Mutations in a minibinder against a CSD domain-containing protein

The starting design is a 66-residue helical minibinder that rests its second and third helices on the strands and loops of its target, a CSD domain-containing protein from the FCB group.

Target sequence: MTDEATTHATGTVEWFDAERGVGLISSDDGAAPCAVHAGTLRACGVASLAAGDRVRFQVRTEGGKRTATDLALLPAVQRWENEGGAVNPSA

Starting binder: SSEERKIRRFKERFRKLVEEAKKGGRADARVISRIFRELIKKFPLSPEQAEIALDIFFEILKKIKQ

Here is the predicted structure of the unmutated complex.
């Protein structure tokens, strides 16, 4: 399998501007932020992003520009299982 | 054109704020992301212009990482 500088990552949405269709995601590993585009969300079946959302994604890097692809929201189940998720998570 | 002038003004303002952060010794990716976020909120950029602004952001980040 040949990789074009694609890596798997998890992170937190810093902000997403729905009117402009762009946003930034901070990686959990502290690396540079990744751009995210509305077109990617549509291709991945994600309706919207909000600041603080937890996501998994692939990072495509070209010349130091990091872009998120193949993105999905992480379920709140991890938080529910570990600490104070007393409410019913849907998955 | 008006669209080109708006993007040029954004680029000039962004670079100025980054240079100020460099003088303070705090020009890392997190600081520059915050500068970009606040600036994008103030400039009424179209979606197409926001894509161009994002490219400028990463160009500057690339220079900082070196």

All structures and outcomes here are computed, and none is measured by experiment.

Binder helix 2 lies over target W15, while the following loop and the start of helix 3 meet target R20. The rest of helix 3 covers target V22, L24, P33 and A35, with binder D55 forming a salt bridge to target K65. Each design is built on the incumbent, the best design so far, and compared with it.

With L45M+L54P+F57R, the binder is predicted to underperform the starting design by a wide margin. No reliable pose emerges. In helix 3, binder L54 lay against target V22 and A35, and F57 against target L24 and P33. Proline probably disrupts the helix and arginine brings charge to a nonpolar patch, though neither can be separated from the loop mutation L45M.

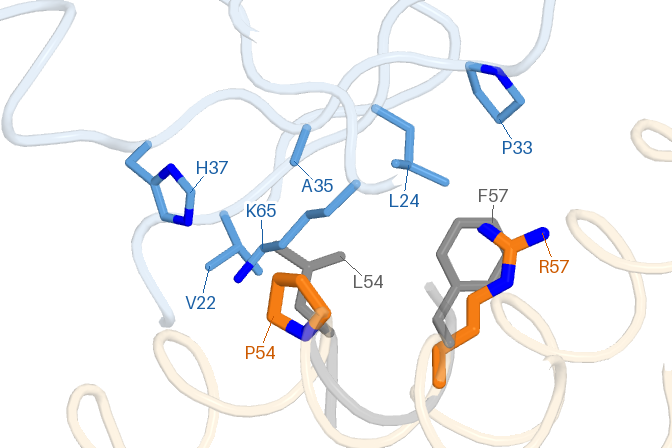
L54P and F57R laid onto the earlier pose near target V22, L24, P33 and A35, with old side chains gray, new ones orange and target residues blue. In every panel, a dashed line is a polar contact in that particular model; only those that persist from model to model count as bonds in the text.

Against the incumbent, F36Q+R37W+F57K likely loses heavily on binding. Again the complex cannot be placed with confidence. Binder F36 covered target W15 and L24, with R37 also on that tryptophan. Replacing two interface phenylalanines with polar residues plausibly removes too much hydrophobic surface.

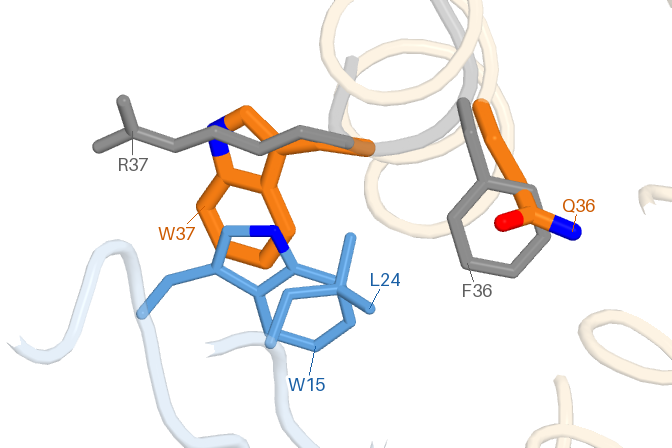
F36Q and R37W laid onto the earlier pose beside target W15 and L24.

In silico, the S46P+F57A variant's affinity falls far below the incumbent's. Its pose is also uncertain. Binder S46, in the loop, only grazed target R20, so losing the F57 ring from target L24 and P33 is the likelier cause, although proline could also reshape the loop.

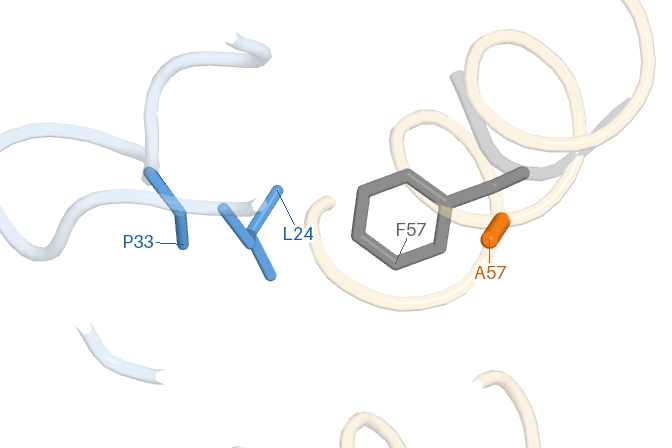
F57A with target L24 and P33.

If R37M+L54M is introduced, binding is expected to stay about the same. Binder M37 rests on target W15 as the arginine did. M54 keeps the leucine's contacts and also reaches target L24, as does binder F58. The extra packing brings no clear net benefit, and the starting design remains the incumbent.

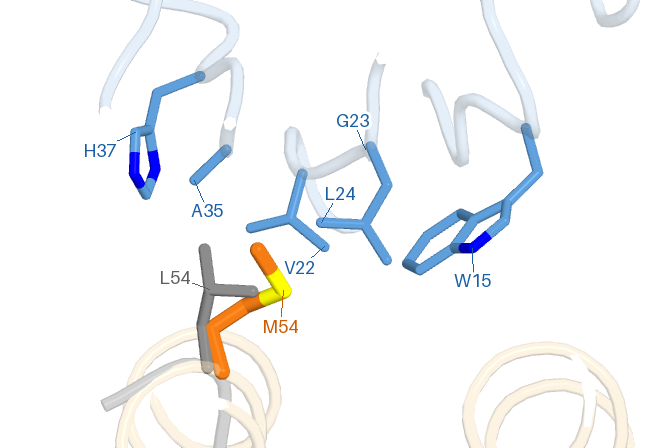
L54M near target V22, L24 and A35.

If you make A29N+L54M, predicted binding goes up. Binder A29, in helix 2, hardly reached target P33, whereas N29 lies against it and hydrogen bonds to the backbone of target G30 and A31. M54 again extends to target L24, while binder E51 loses its hydrogen bond to target H37. Since L54M also appeared in the tie, the asparagine's grip on the target loop is the more likely source of the gain. Both mutations enter the incumbent.

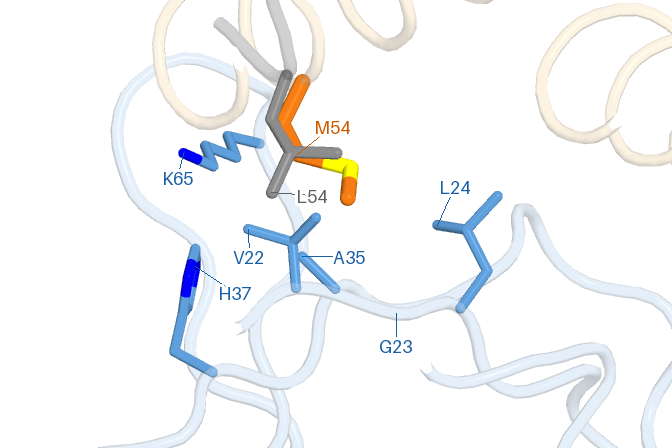
L54M, from the A29N+L54M design, with target V22, L24, A35 and H37.

Here F36T+L45M lowers modelled binding. The smaller T36 still touches target W15 but no longer reaches target L24. Binder M45 leans on target R20 without the backbone hydrogen bond that L45 made. Either loss could matter, and new contacts from binder I40 and M54 to target W15 do not compensate.

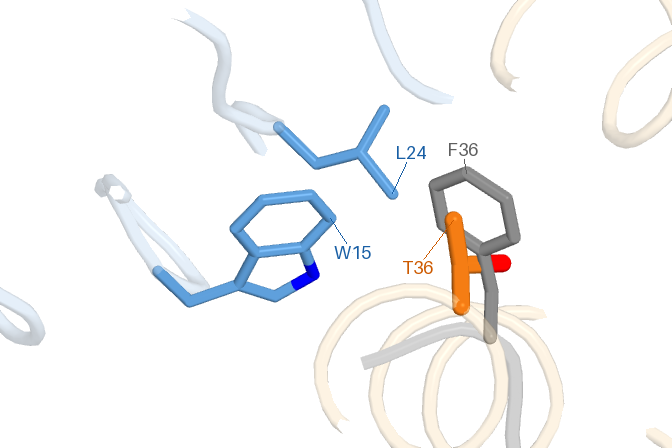
F36T beside target W15 and L24.

With K16R+L61Y, the binder is predicted to outperform the incumbent. Binder position 16, in helix 1, has no lasting target contact with either residue. Late in helix 3, Y61 keeps the leucine's contact with target P33 and adds target A32, and the bond from binder E51 to target H37 returns. A broad ring plausibly covers this loop better than leucine does. Both mutations are carried forward.

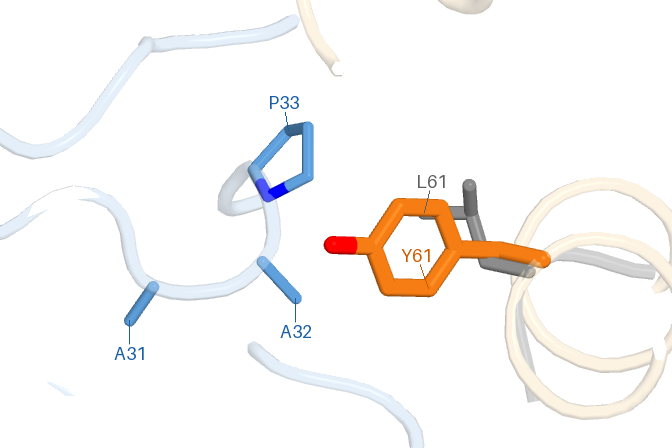
L61Y against target A31, A32 and P33.

Against the incumbent, I40R+E51L likely loses badly on binding. The model yields no trustworthy pose. Binder I40 lay against target R20, where another arginine could be repelled, and leucine cannot replace the hydrogen bond from binder E51 to target H37. An earlier design improved while losing that bond, which casts more suspicion on I40R.

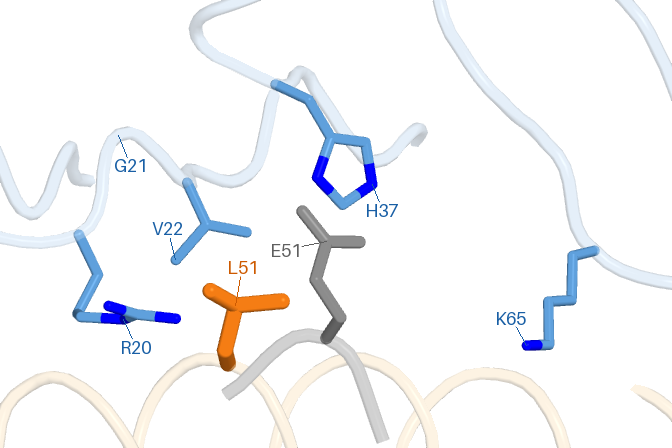
E51L near target R20, V22 and H37.

In silico, the A50G+F57Y variant's affinity declines relative to the incumbent. Binder A50 nestled against target R20 and V22, which glycine scarcely reaches. Y57 keeps target L24 but loses target P33, and binder N29 lets go of the same target loop. Glycine may loosen helix 3, and the added hydroxyl may fit poorly where phenylalanine sat.

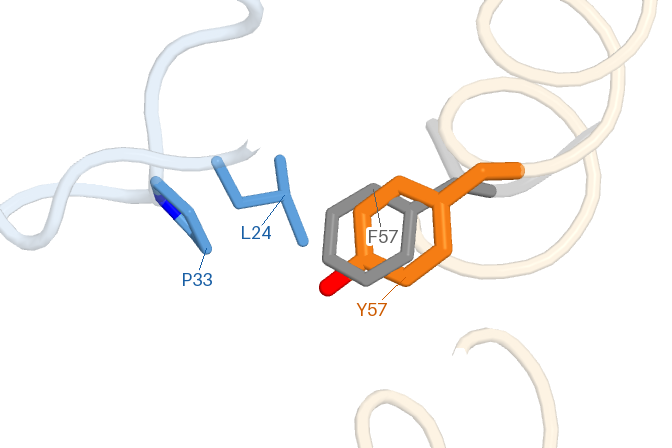
F57Y with target L24 and P33.

If S33A+R37H+P44R is introduced, binding is expected to improve greatly. Binder S33 hydrogen bonded to target W15, while A33 has a backbone hydrogen bond with that residue and also sits against target E14 and L24. Binder H37 keeps the arginine's contact with target W15 and adds packing and a hydrogen bond to target D17. Binder I40 gains target W15 as well, though A50 loses target V22. R44, like the proline, only brushes target R20. A closer fit of helix 2 probably explains the gain, but no mutation is isolated. All three join the incumbent.

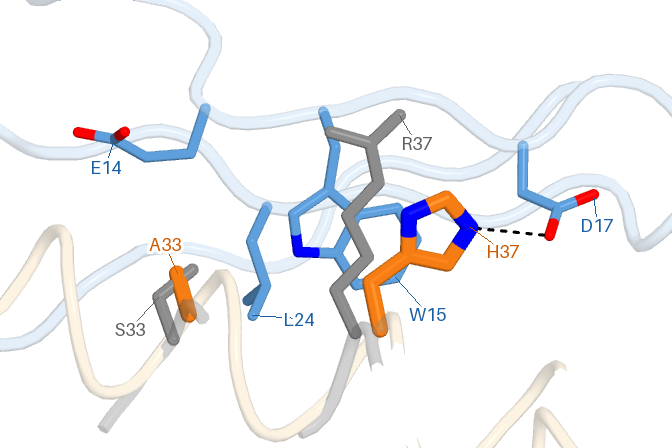
S33A and R37H with target E14, W15, D17 and L24.

If you make L17V+R34A+F36S, predicted binding goes down. Binder positions 17 and 34 have no persistent target contact before or after. S36 is too short to cover target W15 and L24 as the phenylalanine did, which is the likeliest cause, although L17V might affect the binder's own fold.

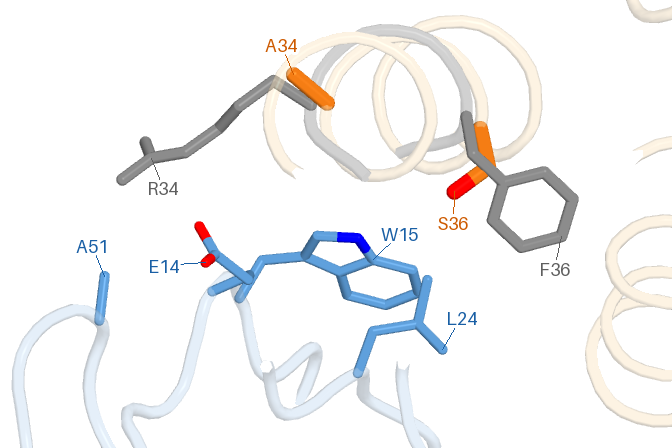
F36S and R34A near target E14, W15 and L24.

Here R34A+E48I keeps modelled binding steady. Neither original residue holds the target. Binder A34 just grazes target W15, and I48, in helix 3, makes no stable contact. This suggests that R34A contributed little to the preceding loss. The incumbent stays.

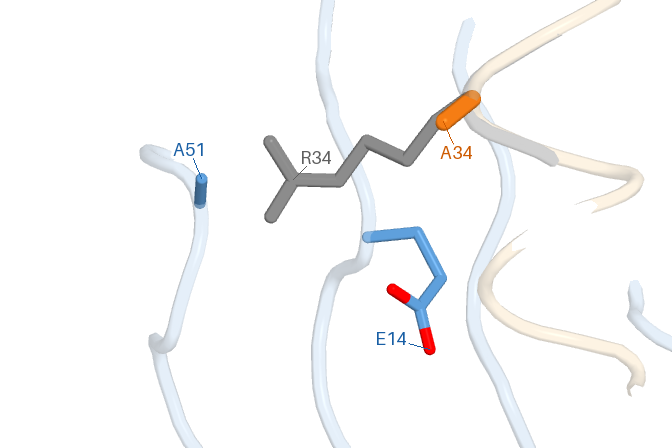
R34A with target E14 and A51.

With R34H+I40E+L45Y, the binder is predicted to fall well short of the incumbent. Binder H34 stays clear of the target, and Y45 preserves the backbone bond to target R20. E40 keeps the isoleucine's contact with target W15, but loses target R20 and places a negative charge near target D17. Binder H37 stops packing on that aspartate, and binder P47 leaves target R20. Repulsion is a plausible cause, and both charges tried at position 40 now belong to much weaker predictions.

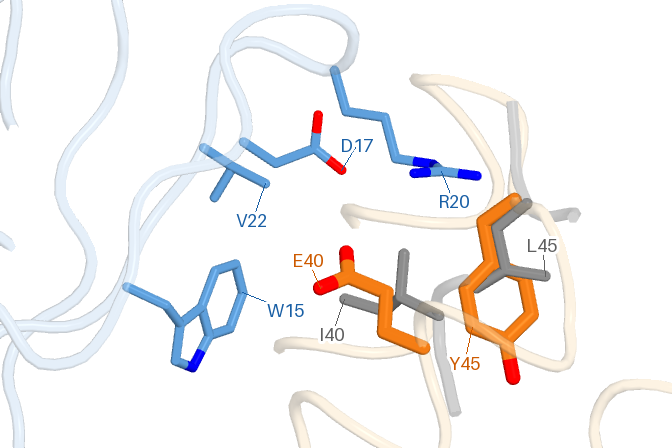
I40E and L45Y near target W15, D17, R20 and V22.

Against the incumbent, F36S+F58A likely loses on binding. Binder S36 again makes only slight contact with target W15 and L24. In helix 3, F58 spanned target P33, C34, A35, K65 and R66, of which alanine retains only K65. Both mutations remove aromatic packing, so the loss cannot be assigned to one.

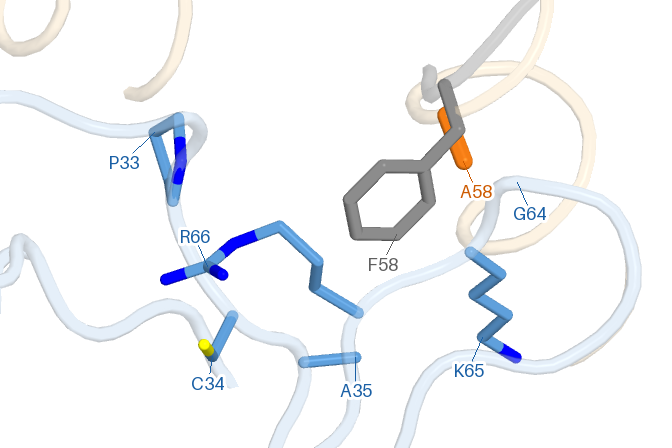
F58A with target P33, C34, A35, K65 and R66.

In silico, the K41Y+M54Q variant's affinity drops sharply from the incumbent's. Binder K41, in helix 2, was at the fringe of target D17 and R20, and tyrosine only skims the latter. Q54 leaves target V22, L24 and A35 to hydrogen bond with target K65, while binder H37 loses its hold on target D17. The new polar bond seems a poor trade for the methionine's hydrophobic packing, though K41Y may share the blame.

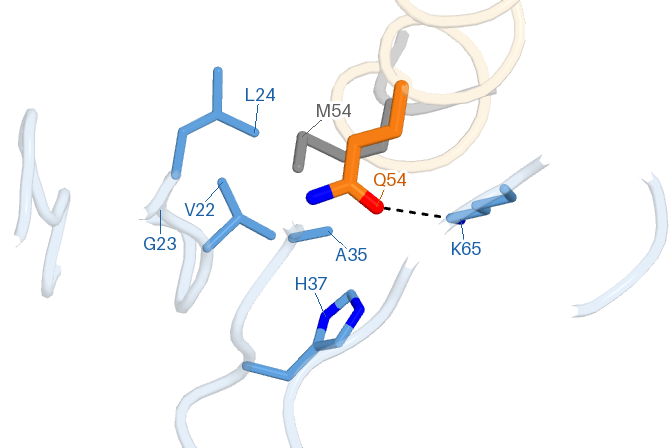
M54Q near target V22, L24, A35 and K65.

If A33S+F58D is introduced, binding is expected to weaken. Binder S33 keeps the alanine's contacts with target E14 and W15 but loses target L24. Of the surface that binder F58 covered, D58 touches only target K65, and it forms no salt bridge despite the basic residues nearby. As with alanine at 58, the missing ring probably matters.

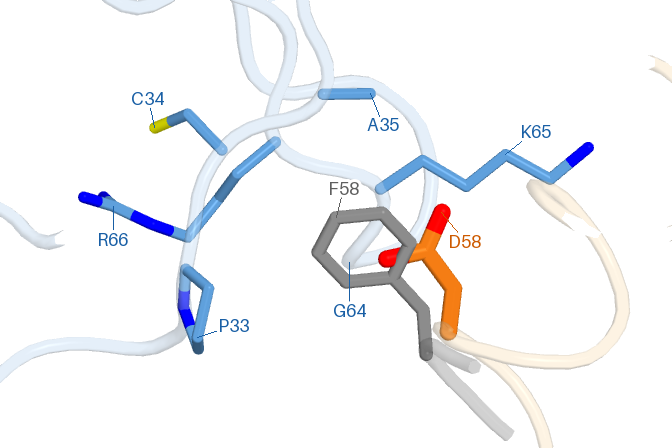
F58D with target P33, C34, A35, K65 and R66.

The best design overall carries K16R+A29N+S33A+R37H+P44R+L54M+L61Y. It has a confidently modelled interface and is predicted to bind far better than the starting design.

Final binder: SSEERKIRRFKERFRRLVEEAKKGGRADNRVIARIFHELIKKFRLSPEQAEIAMDIFFEIYKKIKQ

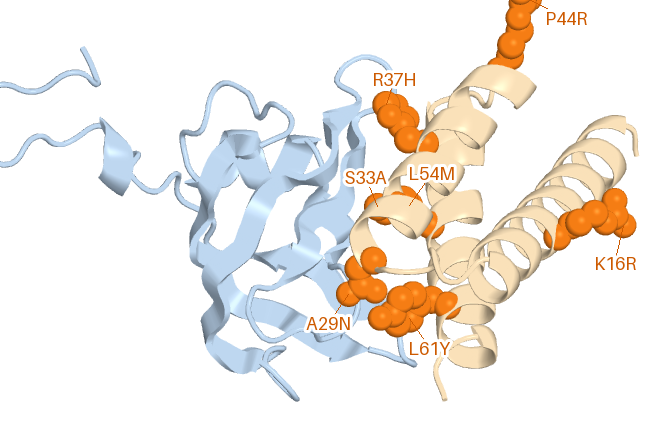
The whole final complex, with the target pale blue, the binder pale orange and side chains that differ from the start as orange spheres.

For this target, the predictions favor a hydrophobic center of binder F36, I40, M54, F57 and F58, covering target W15, V22, L24, P33 and A35 and reaching target R20 and K65. Positions 36, 57 and 58 appear to want phenylalanine, 40 an uncharged aliphatic residue, and 54 methionine or leucine. Alanine suits the close approaches at 33 and 50.

At the rim, they favor binder N29 and Y61 on the target loop around P33, and binder H37 between target W15 and D17. The best design also has salt bridges from binder R30 to target E14 and from binder D55 to target K65, neither tested by mutation, and hydrogen bonds from binder E51 to target H37 and from binder L45 to target R20. Binder positions 34 and 48 look tolerant. Although the mutations always came in combination, the predictions argue against shrinking the central phenylalanines or making them polar, placing either charge at 40, and putting proline or glutamine at 54.